Client: The site I'm looking at has a lone cysteine, set on a strand. It belongs to a Mop domain-containing protein from an unclassified Hydrogenophaga, and I have a 63-residue minibinder against it.

The target, possibly one domain of the protein: MVWVQLRTPGGASLTASVTRESADLLGLAPGLEVLALCKATAVTVLSAARVATAVKGDAAAQRCSLEGRVERVAKGADRDEVVLALEVGGHWVGFAPHPSTARVGSRAVATMPYAAFVVGLVG

The starting binder: MADDKEEIRIDLAQLLDALDLPDDPDADYEVYYAPDGNSAFRLNGAPATRANVIPVRYTRRRR

Modelled complex:
Amino acid sequence: MVWVQLRTPGGASLTASVTRESADLLGLAPGLEVLALCKATAVTVLSAARVATAVKGDAAAQRCSLEGRVERVAKGADRDEVVLALEVGGHWVGFAPHPSTARVGSRAVATMPYAAFVVGLVG
Amino acid sequence: MADDKEEIRIDLAQLLDALDLPDDPDADYEVYYAPDGNSAFRLNGAPATRANVIPVRYTRRRR
């Protein structure tokens, strides 16, 4: 596994964990535009305050964060499904663990492990 | 380069389920299977309207 650094159009950094063979198959070279995909079940949605506390510790190790605003919440038994409108554009679906204060219009952060990304080419 | 890559067509519904992405009959995926268990893909079409997909730019290898 190798770590590849990716940059959003807004200048935020993401890191993905990919196999060396996948990186070679993709033909990764600086400046190449790619897609980063992440399954919703690997995404944890936290309030900005909870992320700031967690980021100070080892809990932030090998995880990415994407900031956004809550657009939709579907209440669940153990966690809520949250749709974020990302600051960098697009939408990210993830799950807010209970207890959750996620409400439409509130600020939140999607966090996911480096290994949760799949990298693809734009064709 | 692209003609040297192994091109394996995986059941698209299974891939989208594994990625928890919506089924989109207008989307066209080519999947590049990596034997080490990590897959790569190519999306033909406009990626900006799909949830949990973000266009990014490769900058460098870390480590």

Consultant: Every structure and binding change here is a computed prediction, not an observation. Mutated positions are the binder's, and the residues they touch are the target's.

Client: Take F41E, L43I and R61F. F41 lies against L35, L37 and V118 to G120, L43 against L35, and R61 against V2. I'm curious whether this mutant is predicted to grip more firmly than the start.

Consultant: No, less firmly. No reliable pose emerges. A charge on that hydrophobic patch may be costly, but the mutations aren't separated.

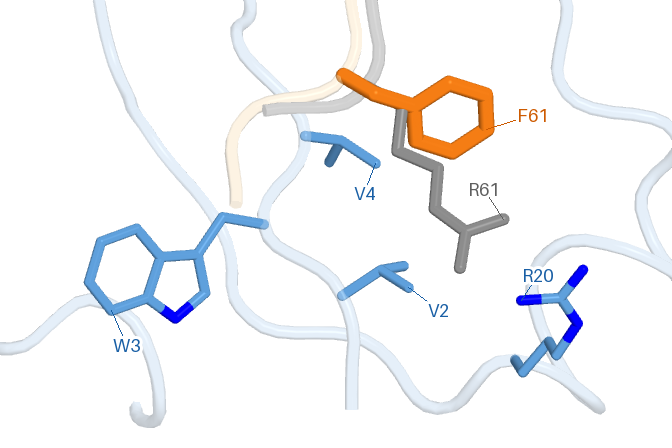
R61F near target V2, W3, V4 and R20, with the old side chain gray, the new one orange and the target blue. Dashes in these pictures mark polar contacts in a single prediction; the description keeps to bonds found in a majority of the models.

Client: V53 touches L35 and L37, and T59 pairs with Q5's backbone. Is predicted binding worse or better with V53I and T59R?

Consultant: Neither; about the same. I53 keeps both leucines. R59 keeps the pairing and adds packing on Q5 and R7, perhaps offset by R7's like charge.

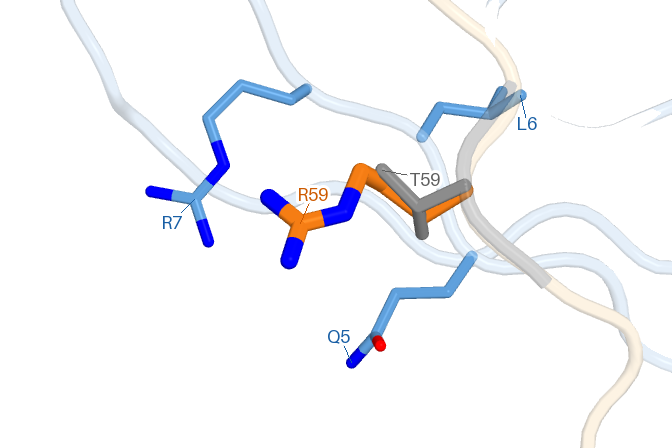
T59R with target Q5, L6 and R7.

Client: K5 has no steady partner, while N52 hydrogen-bonds to C38, H91 and V93. True or false: K5E, N52H and V53I weaken predicted binding.

Consultant: False; it holds about as well. H52 loses H91 but still bonds to C38 and V93 and reaches A40, so another polar side chain seems tolerable. E5 stays unengaged.

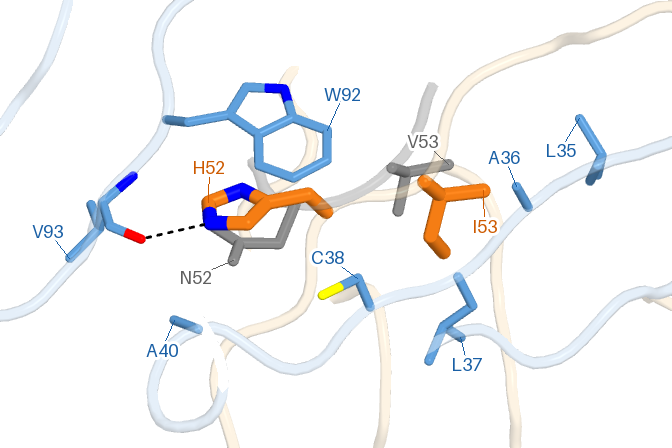
N52H and V53I with target L35 to C38, W92 and V93.

Client: D20 only grazes K39. Would D20M, with N52I and T59S at those hydrogen-bonding positions, give a firmer predicted hold?

Consultant: No, a looser one, with no dependable pose. Isoleucine's side chain cannot hydrogen-bond as asparagine's or histidine's can, which may contribute.

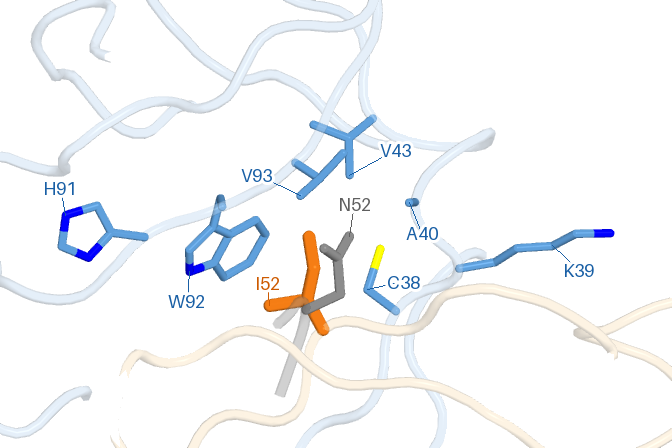
N52I with target C38, H91, W92 and V93.

Client: Back at the hydrophobic patch, the C38 contact and V2, do F41H, N52F and R61D make predicted binding worse or better?

Consultant: Worse, and the pose is uncertain. Position 41 turns more polar and 52 turns nonpolar; either could be a mismatch. The starting design stays.

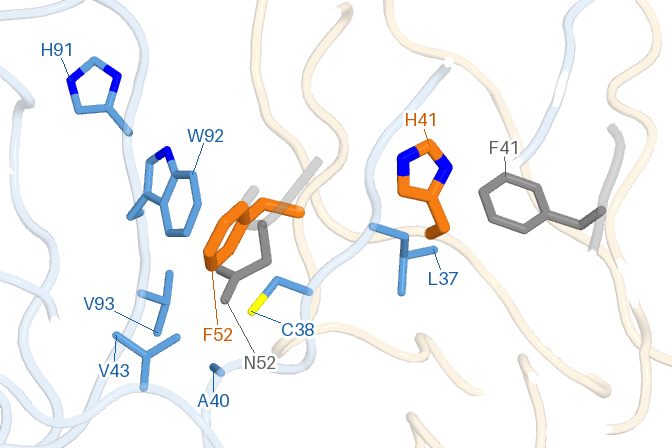
N52F and F41H with target L37, C38, W92 and V93.

Client: Neither E6 nor R50 touches the target steadily. True or false: E6R and R50G lower the predicted affinity.

Consultant: False; it rises, making this the best design so far. R6 forms a salt bridge with E33 and rests on V122, while G50 pairs with A40's backbone. Charge matching and glycine's flexibility may both help.

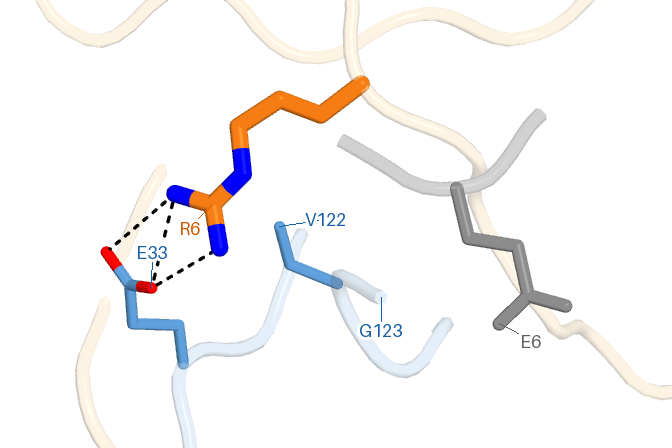
E6R with target E33, V122 and G123, the old binder laid onto the new pose.

Client: F41 now just brushes L37, and R60 hydrogen-bonds to Q5. Do F41D and R60E tighten the modelled grip over the best design so far?

Consultant: No, they loosen it greatly, leaving no trustworthy pose. Aspartate may sit badly beside L37, or Q5 may lose a useful partner.

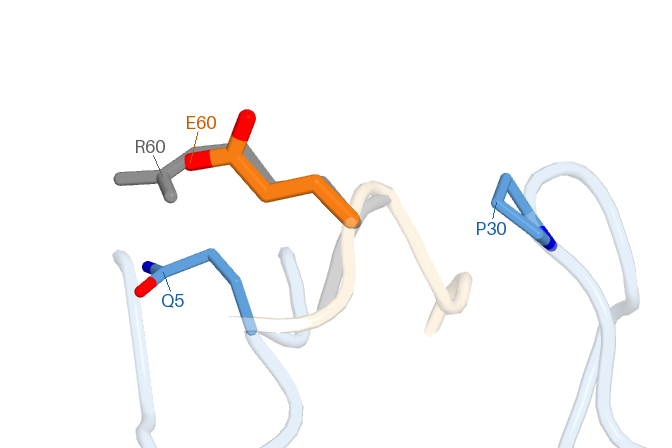
R60E with target Q5 and P30.

Client: I8 contacts L35, G120 and V122; N38 has no steady contact. Is binding expected to be worse or better with I8L and N38D?

Consultant: Better, so both carry forward. L8 retains only G120, D38 skims G90 and H91, and binder R63 gains W3. The contacts don't readily explain the gain.

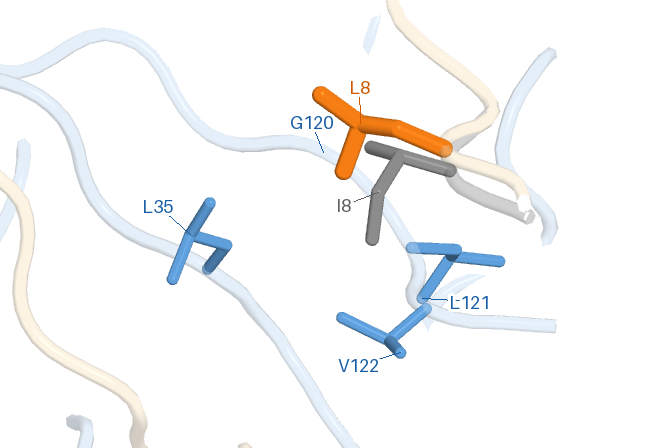
I8L with target L35, G120, L121 and V122.

Client: L8 rests on G120, V53 on L35 and L37, and T59 pairs with Q5. True or false: L8W, V53Y and T59W reduce predicted binding.

Consultant: True, by a lot. W8 reaches L35 and L37, but Y53 loses the backbone bond to W92, and binder Q14 and A18 lose contacts. The large rings may crowd the interface.

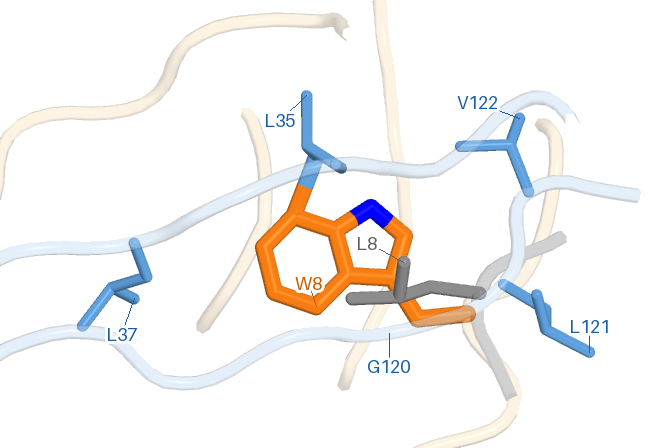
L8W with target L35, L37 and G120.

Client: Q14 hydrogen-bonds to T19 and S22, A18 touches V118, and R62 lies on W3 and Q5, bonding to T15 and Y114. Are Q14D, A18N and R62L predicted to hold more firmly?

Consultant: No, less firmly. D14 keeps S22 but loses T19, perhaps being too short. N18 still meets V118, and L62 keeps W3 and Q5 without the side-chain bonds.

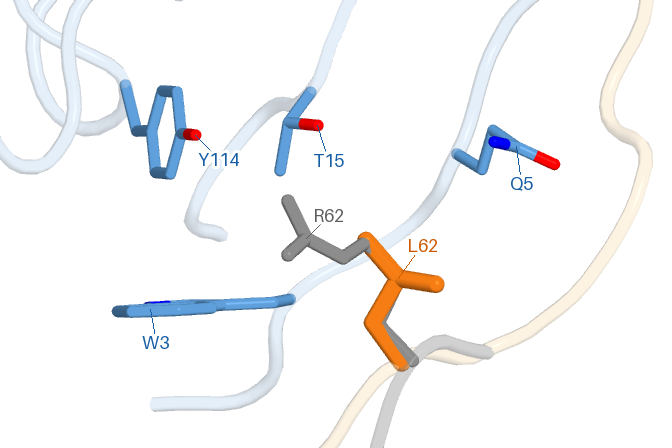
R62L with target W3, Q5, T15 and Y114.

Client: From those same Q14 and R62 contacts, with A51 grazing C38, is predicted binding worse or better with Q14E, A51V and R62V?

Consultant: Much better; this becomes the best design so far. E14 has the length to keep both T19 and S22, and V51 edges toward L37. V62 also drops the T15 and Y114 bonds, so they appear dispensable. No single mutation can take the credit.

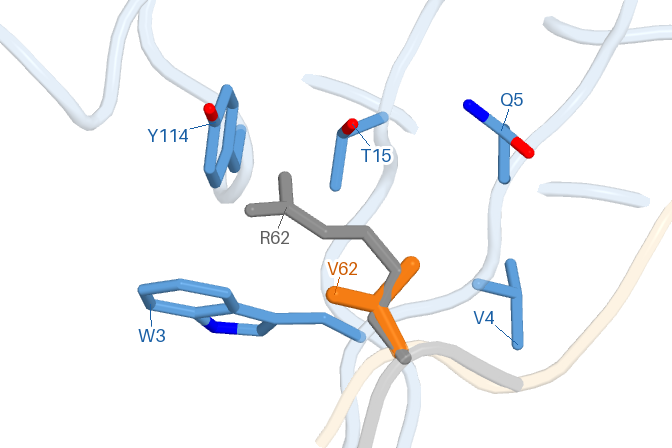
R62V with target W3, Q5, T15 and Y114.

Client: V53 sits on its leucines, and V56 among L6, R7, T8 and V34. True or false: V53I and V56I weaken modelled binding.

Consultant: True. I56 additionally reaches L14, but binder R6 loses its salt bridge to E33. V53I appeared in neutral mutants earlier, so I suspect the extra bulk at 56.

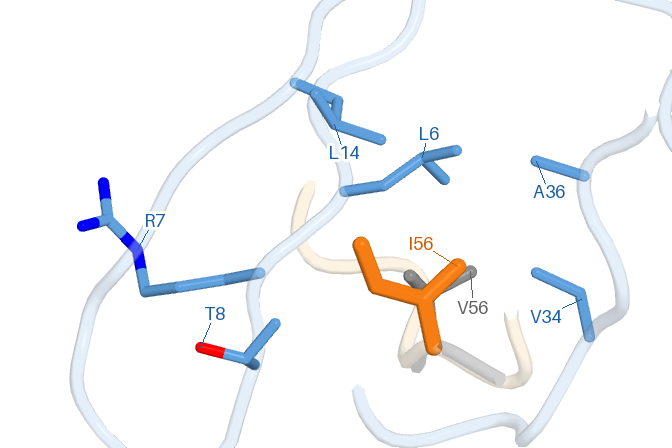
V56I with target L6, R7, T8, L14 and V34.

Client: R9 touches L26 and L121, A18 touches V118, and R63 pairs with W3. I wonder whether R9K, A18N and R63N firm up the predicted hold.

Consultant: Yes, and all carry forward. K9 lies along L25 and L26, bonding to L25's backbone, and N63 adds V2; either may help. N18 stays on V118, as it did in a losing mutant, so its role is unclear.

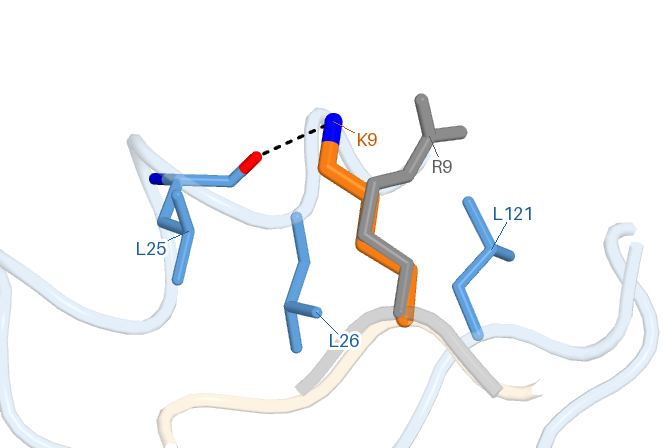
R9K with target L25, L26 and L121.

Client: R6 bridges to E33, K9 holds L25 and L26, and L19 touches L37 to K39 and V118. Is predicted binding worse or better with R6Q, K9D and L19F?

Consultant: Far worse. Q6 loses the salt bridge and D9 loses L25 and L26, while F19 keeps the same partners. Removing the long, positive side chains is a plausible cause.

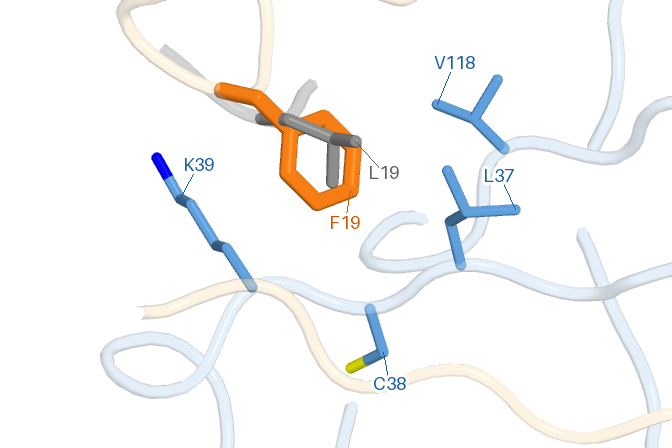
L19F with target L37, C38, K39 and V118.

Client: I54 nestles among T8, L14, A36, L66 and W92; V56 lies by V34, and T59 bonds to Q5. True or false: I54A, V56I and T59V lessen predicted binding.

Consultant: True, severely. A54 packs only against W92, probably leaving a hollow. V59 cannot make threonine's side-chain bonds, and I56 adds A36.

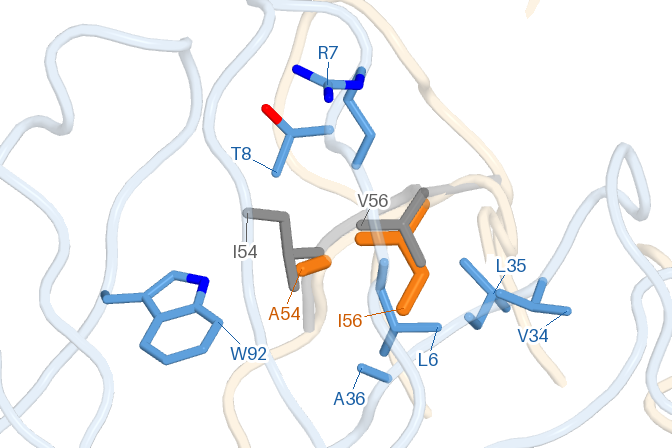
V56I and I54A with target L6 to T8, V34 to A36 and W92.

Client: Y58 fits among V4, L6, L28, A29 and P30, near V56's contacts with L6 to T8. Do V56I and Y58R give a firmer computed grip?

Consultant: No, a far weaker one. R58 leaves that pocket and pairs with R7's backbone, while I56 barely makes contact. A charged chain probably suits this nonpolar pocket poorly, shifting the strand.

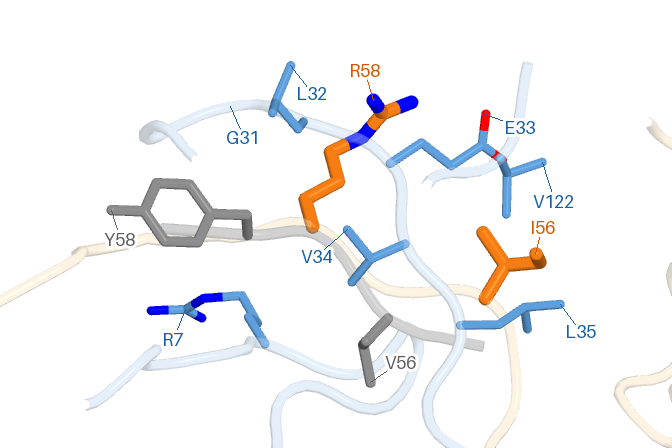
V56I and Y58R with target R7 and G31 to L35.

Client: F41 rests on L37, and V56 has its usual partners. Is predicted binding worse or better with F41L and V56I?

Consultant: Much worse. L41 still meets L37 and I56 adds L14, but binder Y33 and P35 lose their contacts. Every mutant containing V56I falls behind, suggesting a tight fit there, though it is never changed alone.

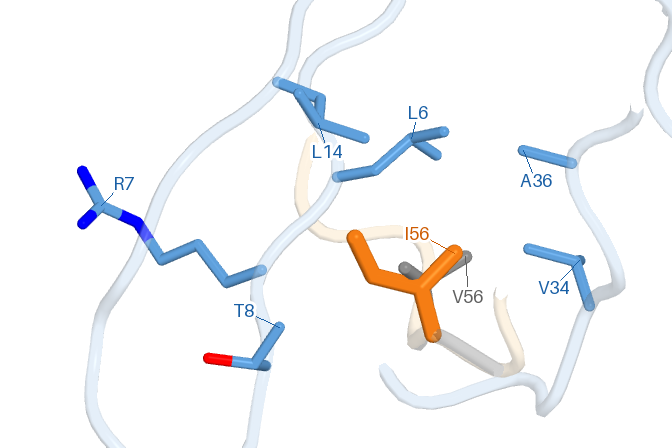
V56I with target L6, R7, T8, L14 and V34.

Client: Which design comes out best, and what does this target want?

Consultant: The one carrying E6R, I8L, R9K, Q14E, A18N, N38D, R50G, A51V, R62V and R63N. It has a confidently modelled interface and is predicted to bind far better than the start.

Its sequence: MADDKRELKIDLAELLDNLDLPDDPDADYEVYYAPDGDSAFRLNGAPATGVNVIPVRYTRRVN

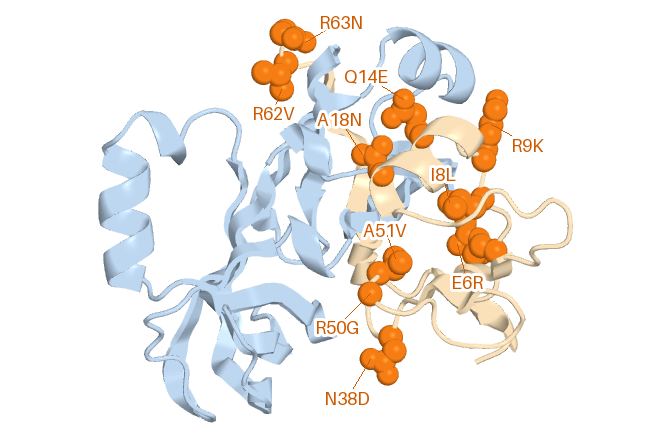
The final complex, target pale blue and binder pale orange, with side chains that differ from the start as orange spheres.

Consultant: The predictions favor a binder strand and tail, positions 52 to 63, pairing with the target's backbone around W3 to R7 and G31 to C38. Along it they favor a hydrogen-bonding side chain at 52, modest aliphatic ones at 53, isoleucine at 54 against L66 and W92, valine at 56, and tyrosine at 58 in the nonpolar pocket. Valine suffices at 62 beside W3.

Elsewhere in the binder, they favor arginine at 6 facing E33, lysine at 9 along L25 and L26, glutamate at 14 and phenylalanine at 41. They disfavor acids at 9 or 41, nonpolar residues at 52, shrinking 54, enlarging 56, charge at 58, and large rings together at 8, 53 and 59. These preferences are inferred from mutations made in combination.